An exposed β-strand edge poses two chemical problems: its backbone needs hydrogen-bond partners, and the greasy side chains beside it need cover without stranding the charged ones nearby. The target here, FlgA, a flagellar basal body P-ring formation protein from Rhizobiaceae, offered such an edge to an 84-residue minibinder. All structures and binding effects described here came from computation rather than measurement.

Target sequence: MLCLKNVMKNWLIGGLIGALMLPAAAFAQTKYAVVPNVTIYPGDVISENLVAPVAVTNPRLAGGYASAVDQVVGKVAKRTLIAGRTIPLAVLQEPYTVKRGTNVRLTFSSARMVITARGAPTQDAMVGDVIKVRNLDTGVTVNGTVMADGSVEVVQK

Starting binder sequence: GLEYKIDGDYVYFRRPGKKAYRFVKERDGNTLVLRLNPPNDSLGIELPPFDDDVDEDELEELAREVIEENEEALLFFLRIFVDN

Modelled complex:
């Protein structure tokens, strides 16, 4: 019977749970947006020195903007990005490895043999994409996989 | 099937009933390359690398081996590049 009274006294220290929401956890989260330092034109690869994070002062800023530099650096702008303005994520894309109409190396690997020729991609594409490539000598299209070195490996069968 | 002839510096390929096409043998380090229209990175057929001490007769034997191993690939290639 007397032991229960001492246990009840310790429950008042349970206010420490309220302190569990410690001021460290209550520190304001600063929202950031990434903005260009200079105008960035369509097709440009964005380097780290062209952008900077800025604190967002508008609490109603809609989502969909780049909030960290690593979301932007290395990407390609699909349209003009004006200095000092937020960068919508939707206007960023991966850099293309091959571009439509450019001269690329077509490769066809077989047992102990590699055949190379010239081709023109029918579309812009990235590494790993399977695209149609026009053989520049015959005009015939073939399917191929974009390789990291900028060549296209022909898919046969 | 694929018809071929190795004649000195030249290798000829033909599909049955079609024109023969002449390729030039070019040595690129330890690799033999057959080129239709040098120069640059135009059409080329690369054979497997070989050791430094391989003589010309051994290179020709290697070329015959590789061509015969790759008959279907070469027929497809000729159809795509020259006959189509």
């Amino acid at each position: 019977m007397l032991c229960l009274k001492n246990v009840m006294k310790n429950w008042l220290i349970g206010g420490l749970i309220g302190a569990l929401m410690l001021p460290a956890a209550a520190f304001a989260q600063t929202k950031y947006a990434v903005v260009p330092n200079v105008t960035i034109y369509p097709g440009d690869v964005i380097s780290e020195n062209l952008v900077a994070p800025v604190a967002v002062t508008n609490p109603r800023l809609a989502g969909g903007y780049a909030s960290a530099v690593d979301q932007v650096v290395g990407k390609v702008a699909k349209r003009t990005l004006i200095a000092g303005r937020t960068i919508p994520l939707a206007v960023l894309q991966e850099p293309y490895t091959v571009k439509r109409g450019t001269n690329v190396r077509l490769t066809f690997s077989s047992a102990r043999m590699v055949i190379t020729a010239r081709g023109a991609p029918t579309q812009d594409a990235m590494v790993g994409d399977v695209i149609k490539v026009r053989n520049l000598d015959t005009g015939v299209t073939v399917n191929g996989t974009v390789m990291a070195d900028g060549s296209v490996e022909v898919v046969q069968k | 099937g694929l018809e071929y002839k190795i004649d000195g510096d030249y290798v000829y390929f033909r599909r049955p009933g079609k024109k023969a096409y002449r390729f030039v043998k070019e040595r690129d380090g330890n690799t033999l390359v057959l080129r239709l229209n040098p120069p640059n990175d135009s059409l080329g057929i690369e054979l497997p690398p070989f050791d430094d001490d391989v003589d010309e007769d051994e290179l020709e034997e290697l070329a015959r081996e590789v061509i015969e191993e790759n008959e279907e690939a070469l027929l497809f290639f000729l159809r795509i590049f020259v006959d189509n």

Residues numbered above 100 belong to the target, and the rest to the binder. At the start, binder strand residues G44 and E46 paired with the backbone of T116 and V114, while I45 covered M113 and I115. A binder helix ran alongside, reaching from the target's R112 loop to F108 and N135. Each round altered the parent sequence, meaning the best design up to that point.

Round 1 tried D41W/L43K/N70W. Loop residue D41 had no steady contact, L43 lay against A117, and helix residue N70 hydrogen-bonded to S110 and the A111 backbone while touching M113. Following these swaps, the binder was predicted to bind far more weakly. No reliable pose emerged. Tryptophan may have been too bulky at 70, but the three effects could not be separated.

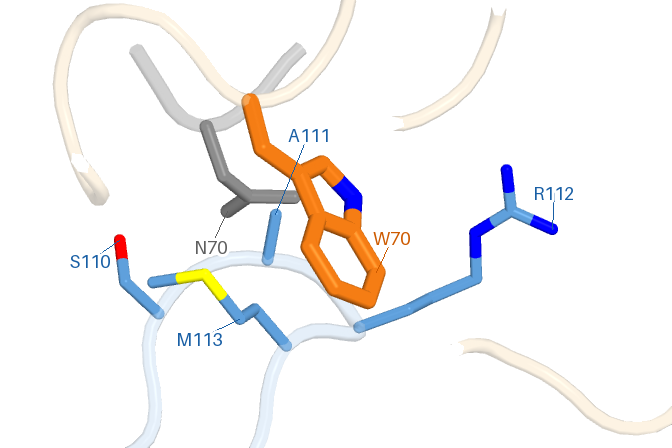
N70W beside target S110, A111, R112 and M113, with the old side chain gray, the new one orange and target residues blue. Dashes in these pictures mark polar contacts in a single prediction; the text counts only contacts that most of the models share.

Round 2 applied D41E/E65R/F81Y. D41 was free of the target, while on the helix E65 formed a salt bridge with R112 and F81 rested on N135. With these applied, binding was expected to weaken. Y81 still met N135, but neither E41 nor R65 held a contact. The lost bridge or the added hydroxyl could have contributed.

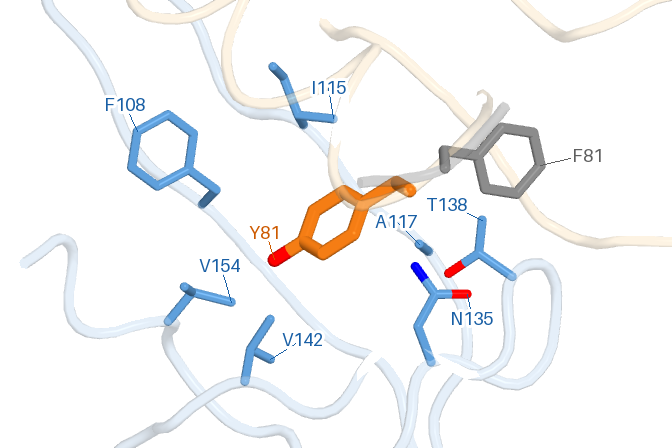
F81Y among target F108, I115, N135, T138 and V154.

Round 3 changed the helix with E65K/V66M/N70H. E65 had paired with R112, V66 had touched R112 and M113, and N70 had bonded to S110 and A111. The predicted effect on binding was about nil. Both salt bridges to R112 disappeared, M66 held no contact, and H70 kept only M113. New contacts from L43 to D137 and L47 to M113 may have compensated. The parent sequence stayed.

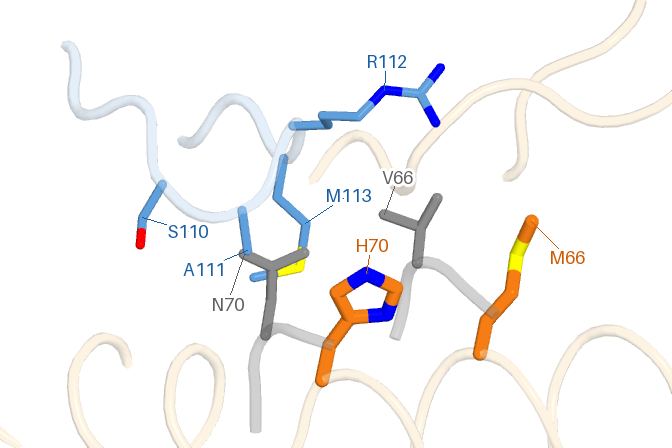
N70H and V66M near target S110, A111, R112 and M113.

Round 4 introduced E46K/E69K/N84Q. E46 had paired with V114, helix residue E69 had bridged to R112, and terminal N84 had touched V140. The computed call was worse. The complex could not be modelled with confidence. Two acid-to-lysine swaps near R112 may have brought repulsion, although round 3 had tolerated one such reversal at 65.

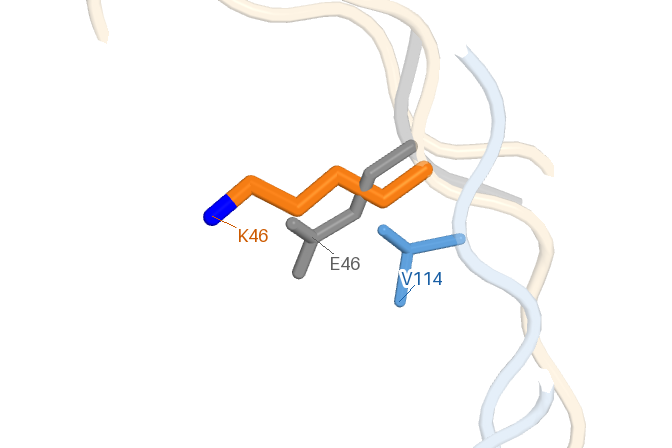
E46K beside target V114.

Round 5 tested S42T/E46M/I80L. Loop residue S42 had grazed T116 and R118, E46 had lain on V114, and the backbone of helix residue I80 had bonded to T138. In the model, this mutant looked like a wash. T42 met R118 and hydrogen-bonded to D137, M46 kept only the backbone pairing, and F81 took over the bond to T138. Gains and losses apparently cancelled, and the swaps were dropped.

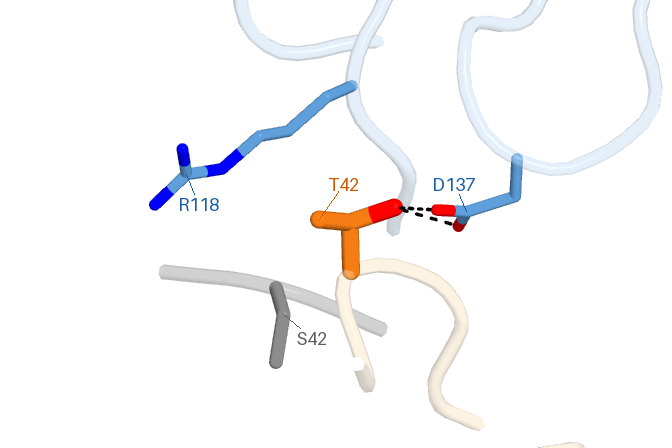
S42T beside target R118 and D137.

Round 6 made N40S/E46L/V82L. Loop residue N40 had no steady partner, E46 sat against V114, and V82, late in the helix, only brushed T138. Following these swaps, predicted binding was enhanced, and all three entered the parent sequence. L46 kept the backbone bond and covered both V114 and T116, while F76 and F81 gained V154. S40 and L82 made only glancing contacts. Leucine plausibly suited the nonpolar strand surface better than glutamate, though it was not tested alone.

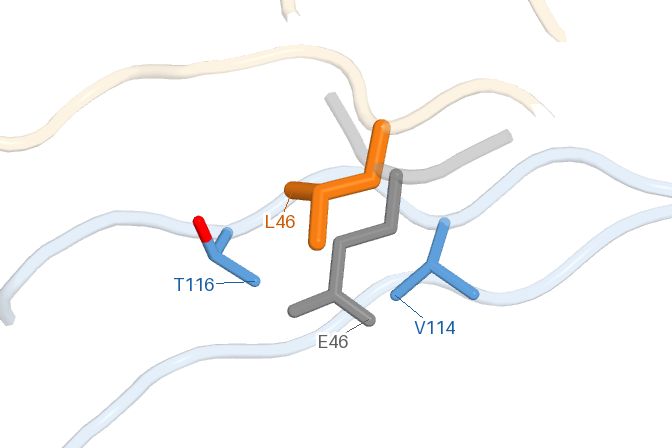
E46L beside target V114 and T116.

Round 7 was F50Y, at a loop position with no lasting target contact. The binder was predicted to bind about as strongly as before. Y50 also stayed clear of the target, so its hydroxyl presumably had little to offer. It was not kept.

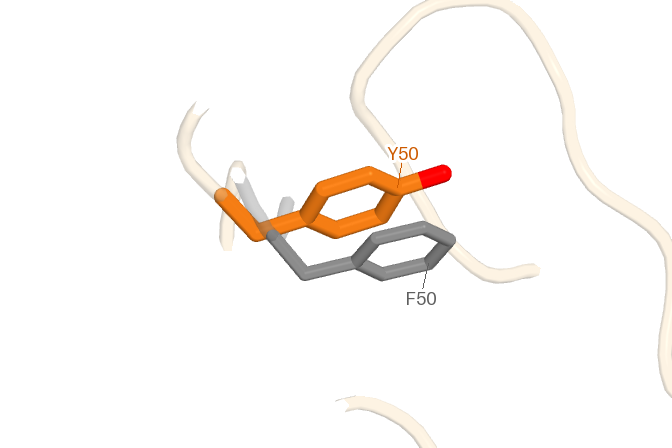
F50Y, with no target residue close enough to draw.

Round 8 combined S42D/V66S/E69D. In the parent sequence, S42 touched R118, V66 touched R112, and E69 formed a salt bridge with R112. With these applied, binding was expected to weaken sharply. D42 gained a bridge to R118, but S66 lost contact and the shorter D69 scarcely reached R112. The E65 bridge and the N70 bond to S110 went too. Loosening the helix may have outweighed the new ion pair, although round 3 had absorbed similar losses.

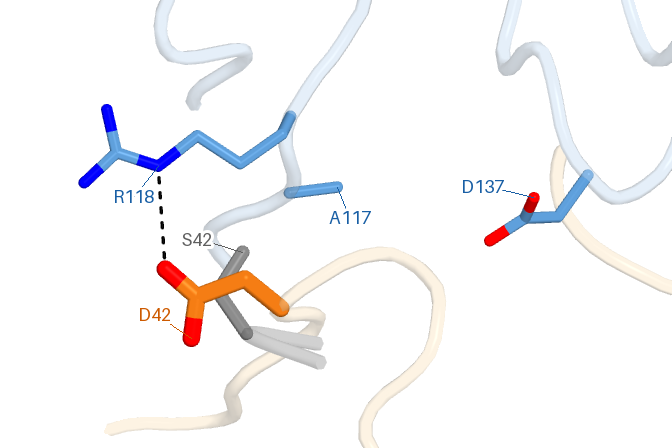
S42D near target A117, R118 and D137.

Round 9 put V66S/N70K/I80A on the helix. V66 had leaned on R112, N70 had bonded to S110 and A111, and I80 now rested on V142. The predicted effect was strongly unfavorable. S66 lost contact, K70 touched A111 and M113 without hydrogen bonds, and A80 hardly reached V142. Shrinking two hydrophobic side chains probably removed useful packing. V66S recurred from round 8, making it suspect without isolating it.

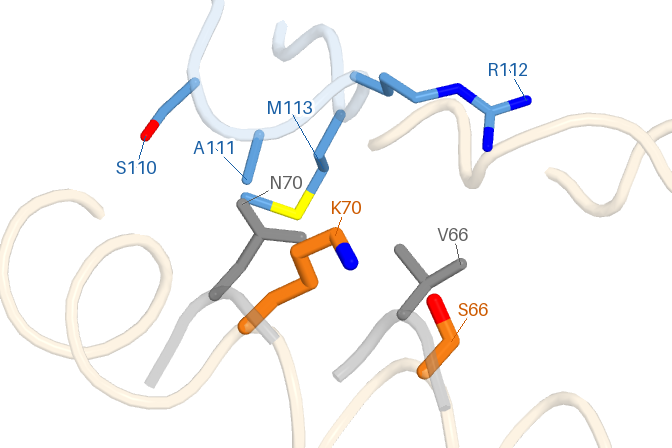
N70K and V66S near target S110, A111, R112 and M113.

Round 10 was P48E, replacing a proline just past the binder strand that lay against R112. The computed call was worse. E48 gained both a backbone hydrogen bond and a salt bridge to R112, while L46 lost T116 and F81 lost V154. The contacts did not clearly explain the decline, though a third acid may have added little to an arginine already served by E65 and E69.

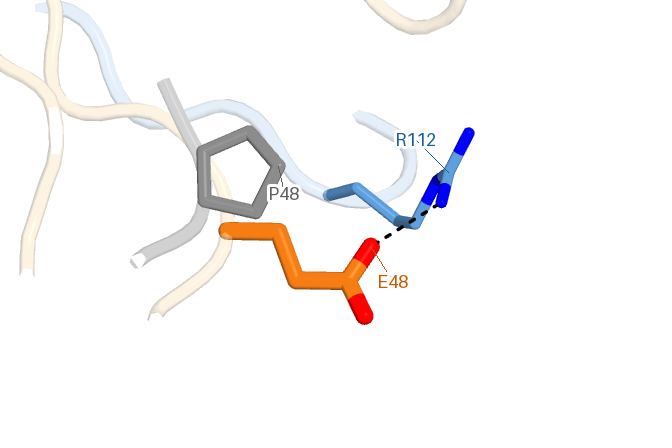
P48E beside target R112.

Round 11 tried V66K/E72D/N84S. V66 had contacted R112, whereas helix residue E72 and terminal N84 only skimmed Q156 and V140. The modelled mutant looked like a step backward. K66 and D72 held no contacts, the E65 bridge broke, and L46 lost its side-chain packing. As with serine, a polar residue at 66 may have unsettled this part of the helix.

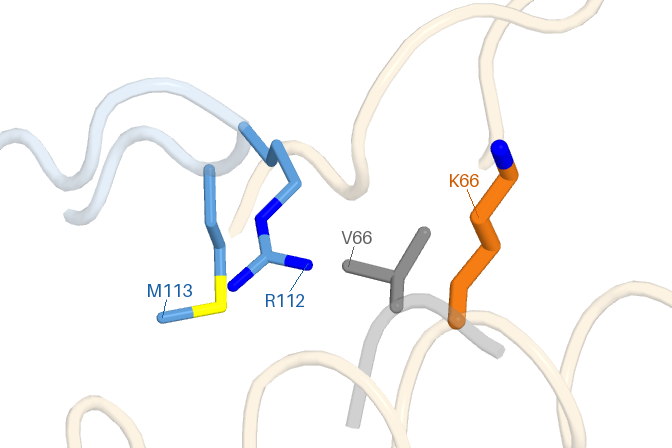
V66K near target R112 and M113.

Round 12 applied L46T/N70G/I80M. L46 had covered V114 and T116, N70 had engaged S110, A111 and M113, and I80 had met V142. Following these swaps, predicted binding was reduced. T46 retained just the backbone bond, and G70 and M80 made only faint contacts. Packing thinned at all three sites, and glycine may also have destabilized the helix.

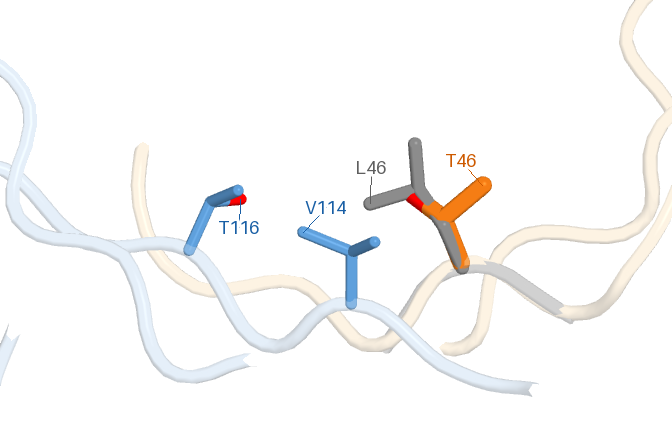
L46T beside target V114 and T116.

Round 13 tested L43K alone, where the leucine lay against A117 and D137. The binder was predicted to bind more weakly. K43 still touched A117 and formed a salt bridge with D137, while F81 lost V154. An exposed ion pair probably did not repay the loss of leucine's nonpolar cover, a cost that may also have figured in round 1.

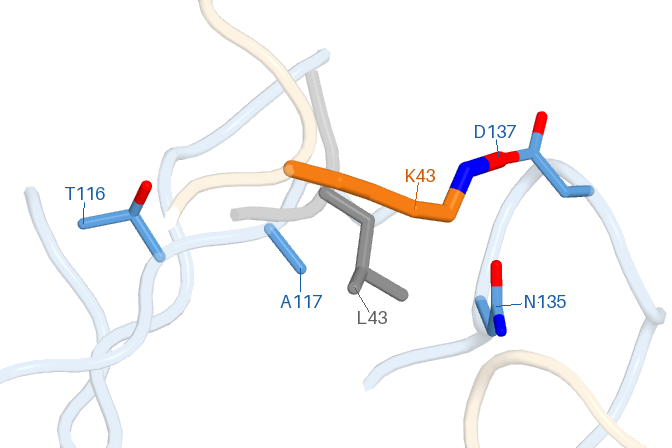
L43K near target T116, A117, N135 and D137.

Round 14 introduced G44K/P48F/F76E. G44 had paired with the T116 backbone, P48 had touched R112, and helix residue F76 had lain across F108, V154 and Q156. With these applied, binding was expected to strengthen, and all three joined the parent sequence. K44 kept the pairing and E76 still touched F108, though L46 lost its side-chain contacts. F48 bonded to the R112 backbone and spread over R112, M113 and V114. Since E48 had made that backbone bond without benefit, the ring's broader packing was a plausible contributor, but no swap was isolated.

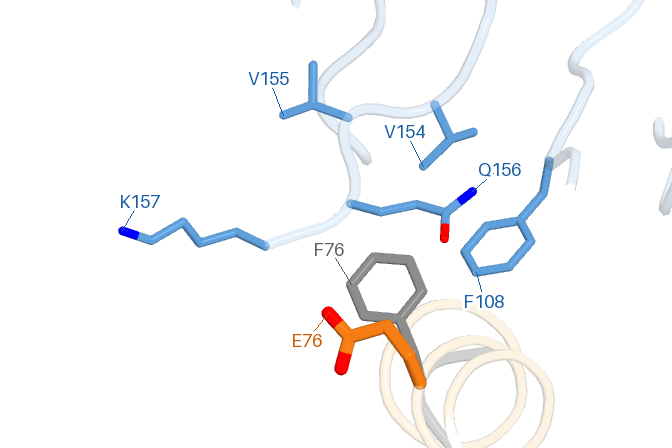
F76E near target F108, V154, Q156 and K157.

Round 15 was L82F, where the leucine had barely reached T138. The predicted effect was favorable, and the swap was carried forward. F82 settled against T138, and neighboring F81 gained N135. The larger ring probably closed a gap that valine and leucine had left open.

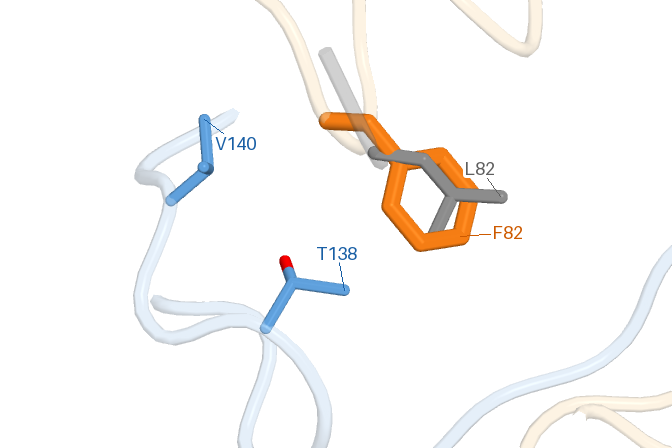
L82F near target T138 and V140.

Round 16 made L43R/I45L/F81I. L43 had covered A117 and D137, I45 had covered M113 and I115, and F81 had touched F108, N135 and V154 while its backbone bonded to T138. The computed call was much worse. The binder shifted, R43 and L45 lost the target, and S40 and S42 lost their hydrogen bonds to D137. I81 kept N135 and T138 but traded F108 and V154 for V142. Altering three packing residues together likely dislodged the strand.

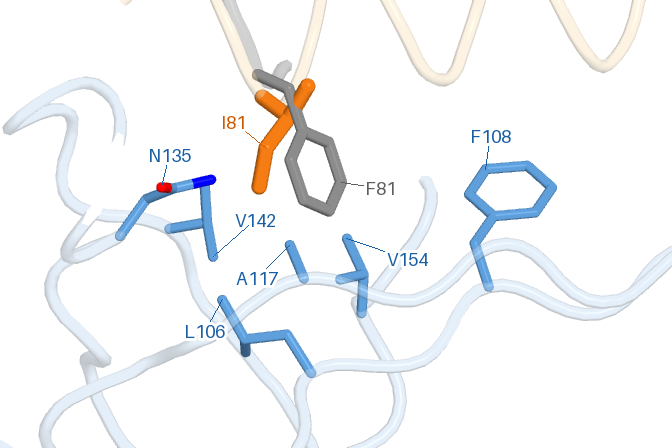
F81I among target L106, F108, N135, V142 and V154.

The best design overall came from round 15 and carried N40S/G44K/E46L/P48F/F76E/V82F. It was predicted to bind far better than the start, with a confidently modelled interface.

Final binder sequence: GLEYKIDGDYVYFRRPGKKAYRFVKERDGNTLVLRLNPPSDSLKILLFPFDDDVDEDELEELAREVIEENEEALLEFLRIFFDN

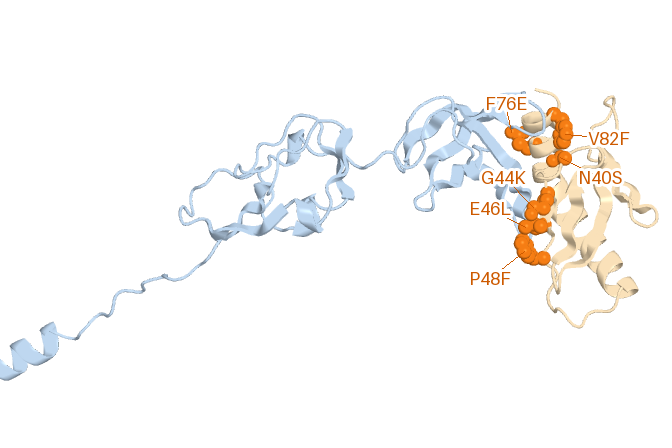
The final complex, with the target pale blue, the binder pale orange and side chains that differ from the start as orange spheres.

The predictions favored a binder whose residues 44, 46 and 48 paired with the target backbone at T116, V114 and R112, backed by nonpolar side chains: L43 on A117, I45 on M113 and I115, and F48 across R112 to V114. Leucine at 46 and serines at 40 and 42, beside D137, accompanied that arrangement. On the helix, they favored hydrophobic bulk at 77 and 80 to 82, facing F108, V142, V154 and T138, with the clearest evidence for phenylalanine at 82. Near the R112 loop, E65, V66, E69 and N70 were the safest choices, although one variant did without their polar bonds at no predicted cost.

The predictions argued against a positive charge at 43 and glutamate at 48 and, less directly, against polar residues at 66 and tryptophan, lysine or glycine at 70. Every variant that added a salt bridge at 42, 43 or 48 was predicted to bind more weakly, so close nonpolar packing appeared the better aim at this site.